Mutating a nanobody against a bacterial VOC family protein

The target was a bacterial protein of the VOC (vicinal oxygen chelate) family, and the binder was a 115-residue nanobody. The site spanned several strands, nearby loops and a short helical stretch, with a mix of aromatic, aliphatic and charged side chains.

Target sequence: MNRKEQEQPWVTEKWGWKYHHLGIPTTNVMPDERYLPQFKFYVSGFPESPFGIEWMRFEDDSPMHELIKTVPHLAFEVENLDEELNKHAFEILTAPNSPMDQVRVAMIKHNGAPIELIEFRQKKS

Starting nanobody: EVQLVESGGGLVQAGESLRLSCAASGSIASALLVGWYRQPPGKQREGVAAILYYGYKSYAESVKGRFAISKANAKNTVYLQMNSLRPEDTAVYYCKVASGGVSYWGQGTQVTVSS

All structures and outcomes here were predicted by a model, and none was checked by experiment. Numbering runs sequentially along each chain and follows no antibody scheme. Each mutant was made from the best design so far, which I call the baseline, and compared with it.

L52I changed a CDR2 leucine that only grazed the target's Arg34, Leu36 and Val43. The mutation made for a better predicted binder and was carried forward. Ile52 packed against target Arg34 and Leu36, and binder Tyr56 picked up target Gln38. Meanwhile, binder Tyr53 lost target His20, and binder Tyr54 lost its hydrogen bond to target Glu116 and its contact with Ile118. Branching closer to the backbone probably filled the space beside the target well enough to outweigh those losses.

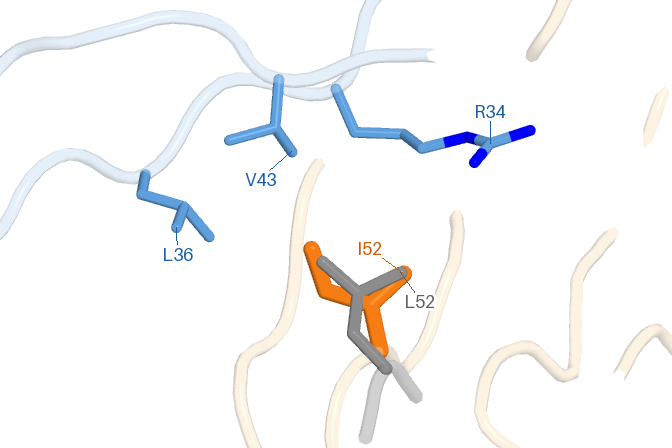
L52I is shown with the old side chain in gray, the new one in orange, and target Arg34, Leu36 and Val43 in blue. These views use one predicted model apiece and draw its polar contacts as dashes; only those that persist from model to model count as bonds in the text.

K96S replaced a CDR3 lysine that formed salt bridges with target Asp32 and Glu48, packed against the latter, and lay near the like charge of target Arg34. It left the predicted hold on the target far looser than the baseline's. No reliable binding pose emerged. Serine is short and neutral, so losing the salt bridges likely cost more than any relief from repulsion gave back.

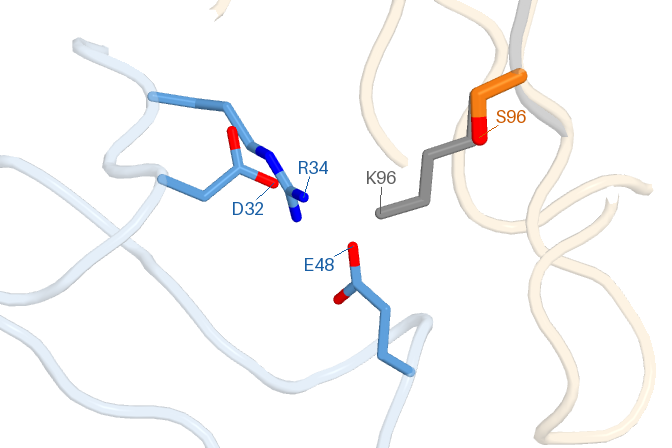
K96S is laid onto the baseline's pose beside target Asp32, Arg34 and Glu48.

K57I altered a CDR2 lysine that made only glancing contact with target Tyr35 and Pro37. This mutant was a stronger predicted binder, so the baseline now carried both L52I and K57I. Ile57 itself only brushed target Tyr35 and Leu36, but binder Tyr54 gained packing against target Met100 and Val103. The benefit may have been indirect: isoleucine favors an extended backbone and could have helped position CDR2.

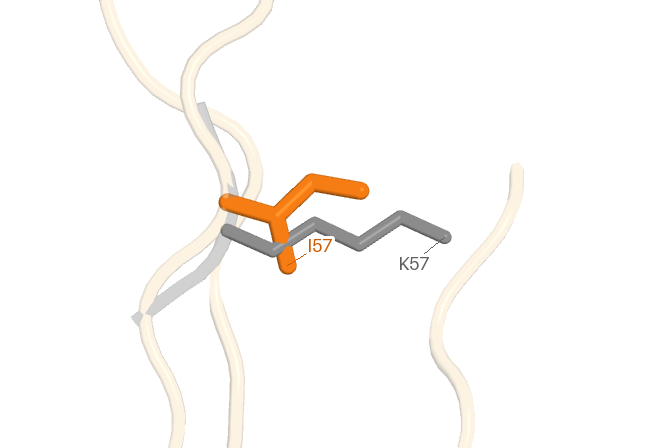
K57I is shown with no target residue near enough to be drawn.

L33Y put an aromatic ring in place of a CDR1 leucine that rested on target Arg34 and Pro47. Once it was introduced, the modelled interaction weakened sharply. Tyr33 kept both partners, but binder Lys96 lost its salt bridge to target Asp32, and binder Gly100 lost its backbone hydrogen bond to target Pro47. The larger ring probably crowded the neighboring CDR3.

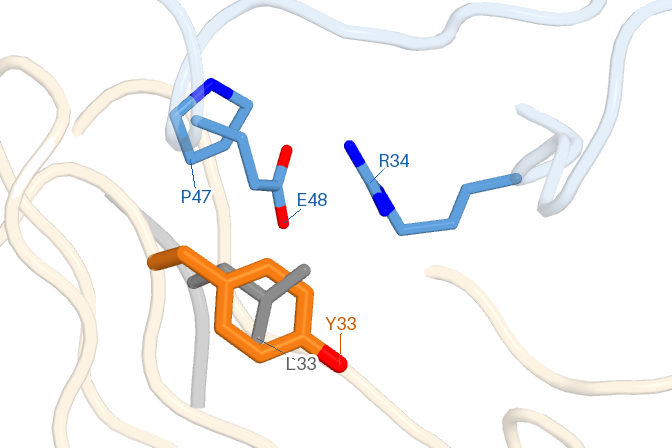
L33Y is shown with target Arg34, Pro47 and Glu48.

K96E reversed the charge of the binder lysine that bridged target Asp32 and Glu48. The mutant was predicted to engage the target far less strongly than the baseline did, and it could not be placed with confidence. Glutamate might have suited the target's nearby Arg34, but repulsion from the acidic pair presumably dominated.

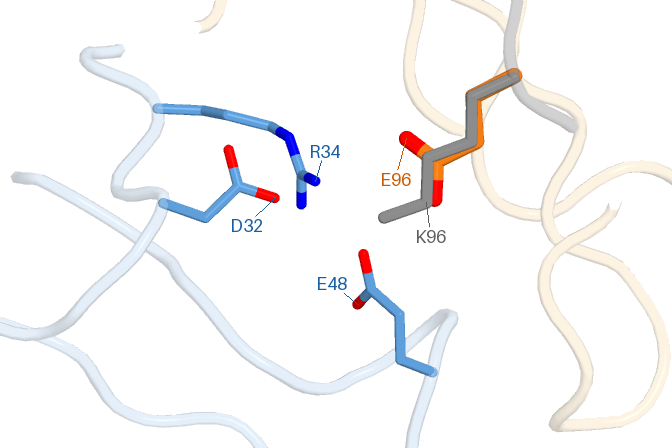
K96E is superimposed on the baseline's pose near target Asp32, Arg34 and Glu48.

L33I exchanged the binder leucine lying against target Arg34 and Pro47 for its isomer. In the prediction, this seemed highly unfavorable to binding. There was no dependable pose from which to read contacts. Since both a larger residue and one of equal size had failed, the position probably depended on leucine's particular shape.

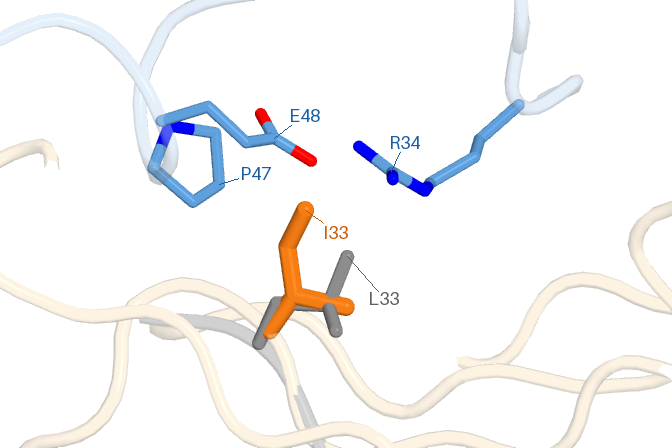
L33I is drawn on the baseline's pose with target Arg34, Pro47 and Glu48.

S99R lengthened a CDR3 serine whose backbone was hydrogen bonded to that of target Pro47. It made for a much worse predicted binder, with no convincing placement on the target. Although that bond did not involve the side chain, a long, charged arginine may have disturbed the turn that presented the backbone.

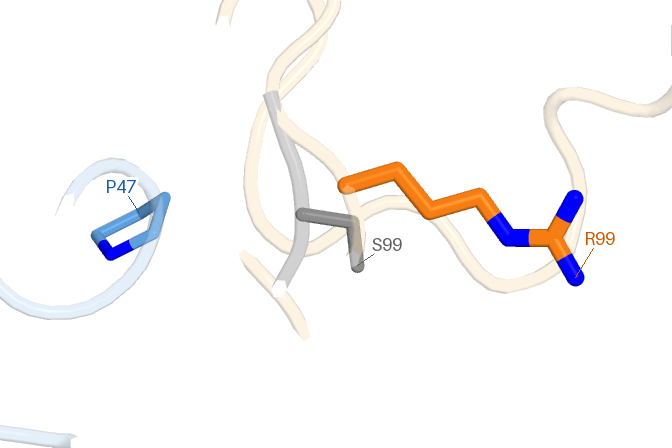
S99R is laid onto the baseline's pose next to target Pro47.

K96D placed a short acid where the binder's lysine had reached target Asp32 and Glu48. The computed hold on the target became far looser, and the complex had no trustworthy pose. As with glutamate, the likely cause was that attraction to the target's carboxylates had turned into repulsion.

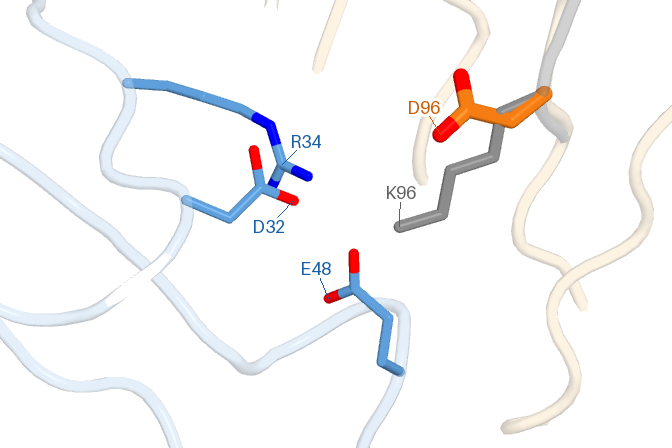
K96D is drawn on the baseline's pose among target Asp32, Arg34 and Glu48.

L32I moved the branch point of a CDR1 leucine that sat against target Phe46 and Pro47. The mutant was a much weaker predicted binder than the baseline. Ile32 still touched both residues, but binder Tyr53 lost its packing against target Val43 and Pro47. This suggested that the leucine also helped seat that tyrosine, a role that its own target contacts would not reveal.

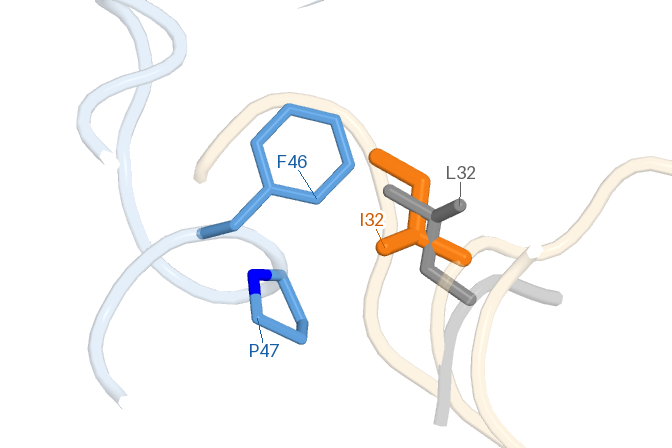
L32I is shown beside target Phe46 and Pro47.

Y54K substituted lysine for a CDR2 tyrosine that lay on target Met100, Val103 and Phe120. With this mutation in place, the predicted interaction weakened greatly, and no credible pose was found. Those target residues form a hydrophobic patch, which a flexible chain with a charged tip would probably cover less well than a broad ring.

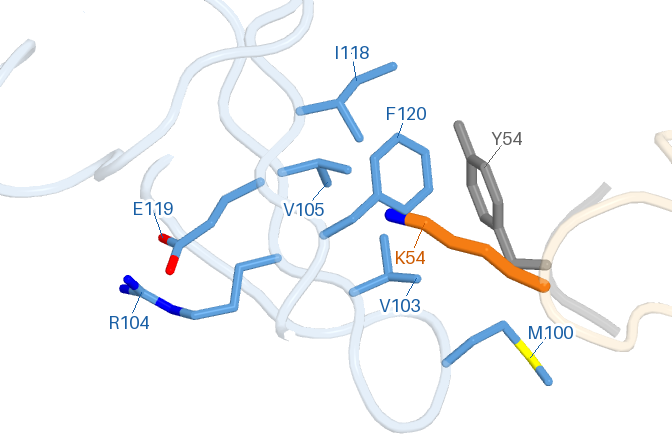
Y54K is superimposed on the baseline's pose, with target residues including Met100, Val103, Ile118 and Phe120.

Y53H changed a CDR2 tyrosine that packed against target Val43, Phe46, Pro47 and Glu54 and also hydrogen bonded to that glutamate. In the model, the mutant engaged the target far less strongly than the baseline did. His53 kept the hydrogen bond and the contact with target Phe46 but gave up the other packing, and binder Tyr54 lost target Met100. The hydrogen bond alone was apparently no substitute for tyrosine's larger, less polar surface.

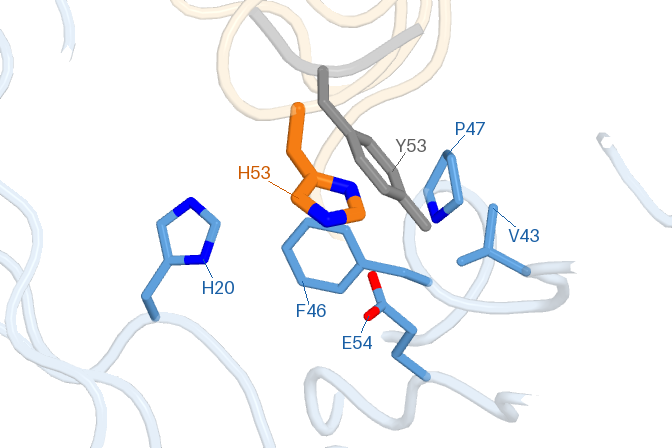
Y53H is shown with target His20, Val43, Phe46, Pro47 and Glu54.

G101R added a side chain to a CDR3 glycine that shared a backbone hydrogen bond with target Pro47. This appeared very unfavorable to predicted binding. Arg101 lay against target Pro50, but the backbone bond was gone, as was the contact between binder Tyr54 and target Met100. Glycine's small size or conformational freedom likely allowed the close approach that the bond required.

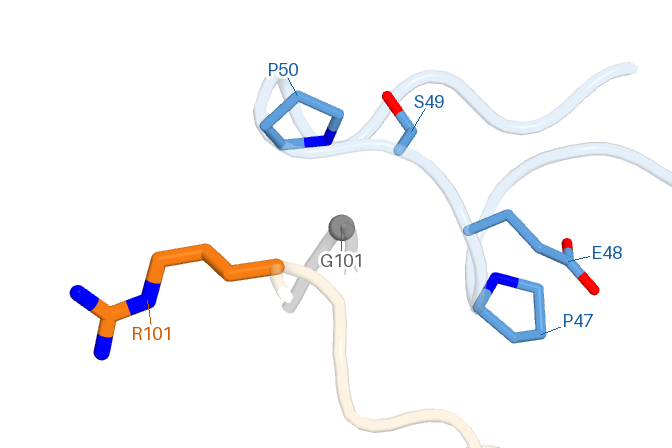
G101R is shown alongside target Pro47, Glu48, Ser49 and Pro50.

S99W put tryptophan at the binder serine whose main chain bonded to target Pro47. The result was a far worse binder by prediction. Trp99 merely skimmed that proline, and both it and binder Gly101 lost their backbone bonds to it. Binder Lys96 was no longer close to the positive charge of target Arg34, but that did not compensate. Taken with S99R, this suggested that the turn had little tolerance for bulk.

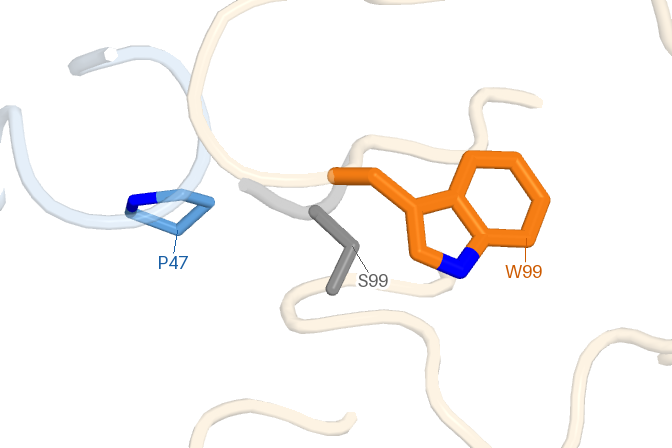
S99W is shown next to target Pro47.

L32V shortened the binder leucine that contacted target Phe46 and Pro47. It left the modelled grip much looser than the baseline's, without a reliable pose. Valine and isoleucine both branch at the beta carbon, so the two results pointed to a need for leucine's more distant branch.

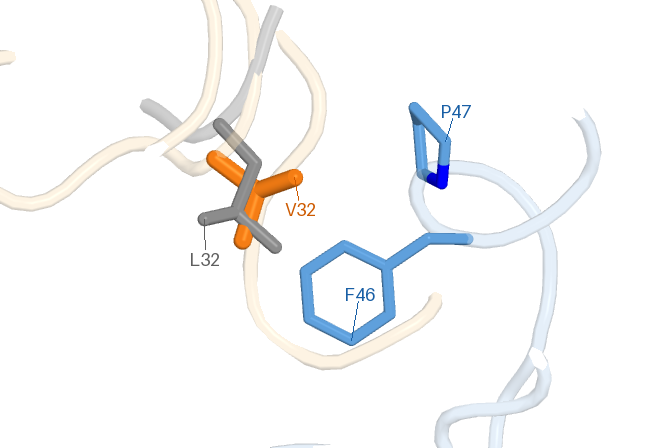
L32V is shown with target Phe46 and Pro47.

G100Y replaced another CDR3 glycine that was bonded through its backbone to target Pro47. This mutant was computed to be a far weaker binder. Tyr100 lost the hydrogen bond and made only marginal contact with target Pro47, Ser49 and Pro50. The ring seemed to disrupt a close backbone fit without finding a useful surface of its own.

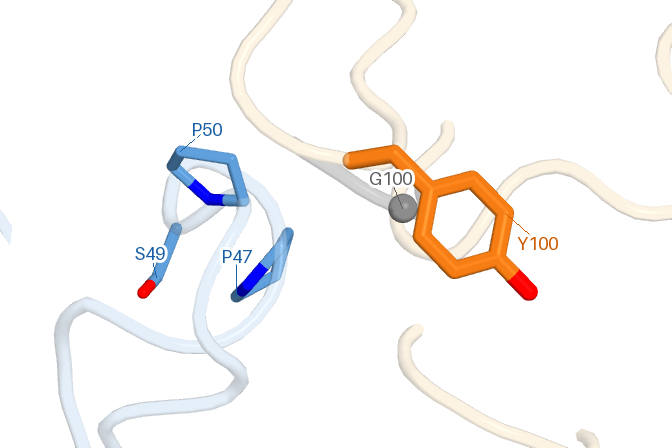
G100Y is shown near target Pro47, Ser49 and Pro50.

K96R swapped in arginine for the binder lysine paired with target Asp32 and Glu48. Once it was introduced, the predicted interaction weakened severely, leaving no well-defined pose. Positive charge alone was therefore not enough. The broader guanidinium group may have fitted poorly between the acids or come too near target Arg34.

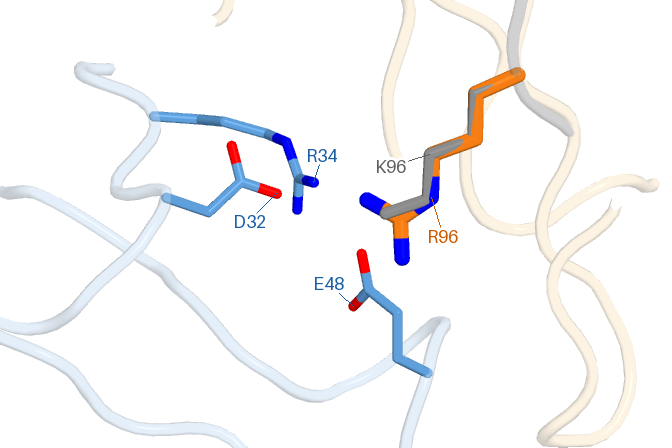
K96R is laid onto the baseline's pose with target Asp32, Arg34 and Glu48.

S58L changed a CDR2 serine that touched target Arg34 and hydrogen bonded to the backbone of target Tyr35. The mutant was expected to engage the target much less strongly than the baseline, and its placement was uncertain. Leucine has no hydroxyl to offer the target's backbone and was probably too large for so close a contact.

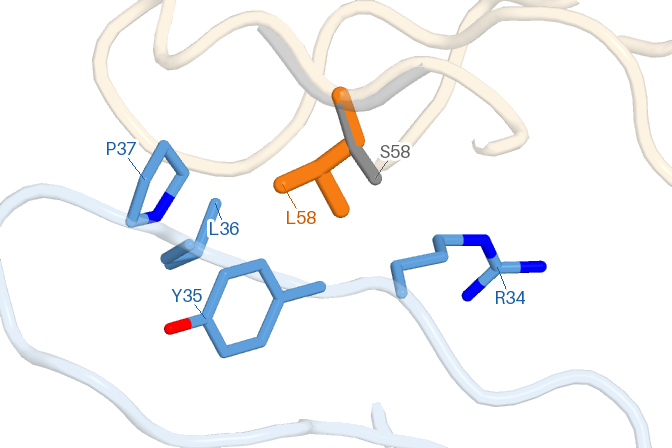
S58L is drawn on the baseline's pose beside target Arg34, Tyr35, Leu36 and Pro37.

Y56A removed the ring of a CDR2 tyrosine that packed against target Leu36, Phe39 and Met100. It seemed unfavorable to predicted binding, though less severely than the other rejected mutations. Ala56 retained only target Met100. Binder Tyr54 regained its hydrogen bond to target Glu116, but binder Ile52 lost target Arg34, and binder Tyr53 lost target Val43 and Pro47. The ring likely both covered hydrophobic surface and steadied the rest of CDR2.

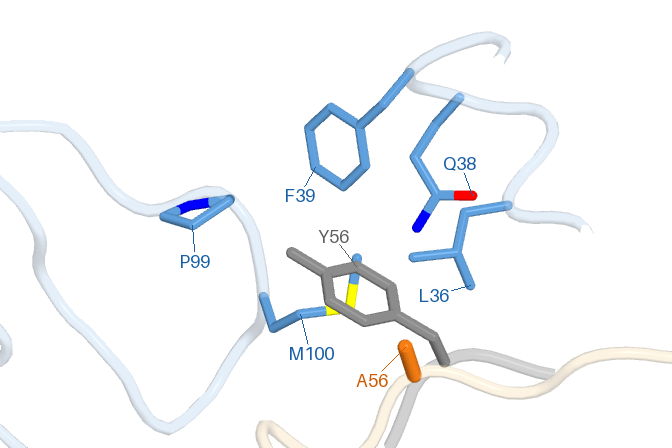
Y56A is shown with target Leu36, Gln38, Phe39, Pro99 and Met100.

The best design overall carried just L52I and K57I. It was predicted to be a far better binder than the starting nanobody, although confidence in its modelled interface was only moderate.

Final nanobody: EVQLVESGGGLVQAGESLRLSCAASGSIASALLVGWYRQPPGKQREGVAAIIYYGYISYAESVKGRFAISKANAKNTVYLQMNSLRPEDTAVYYCKVASGGVSYWGQGTQVTVSS

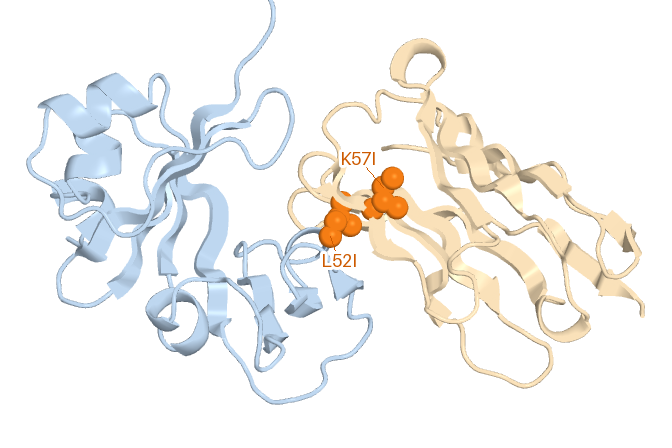
The whole final complex is shown with the target in pale blue, the binder in pale orange, and the side chains changed by L52I and K57I as orange spheres.

For this target, the predictions favored a binder that fitted closely around the target's Phe46 and Pro47. That meant leucine at binder positions 32 and 33, where even isoleucine did badly, and a compact CDR3 turn of Ser99, Gly100 and Gly101 that bonded to the proline's backbone. At binder position 96 they favored lysine specifically, bridging target Asp32 and Glu48. Binder Tyr37, hydrogen bonded to target Asp32 and Arg34, and binder Ala98, against target Pro47, also belonged to the interface but were never varied.

In CDR2, the predictions favored tyrosines at 53, 54 and 56 to cover the target's hydrophobic patches, a small hydrogen-bonding serine at 58, and isoleucines at 52 and 57. They argued against adding bulk to the CDR3 turn, shrinking or charging the aromatic contacts, and assuming that a conservative swap would be harmless. The predicted gains came from placing beta-branched hydrophobic residues at CDR2 positions that had hardly touched the target.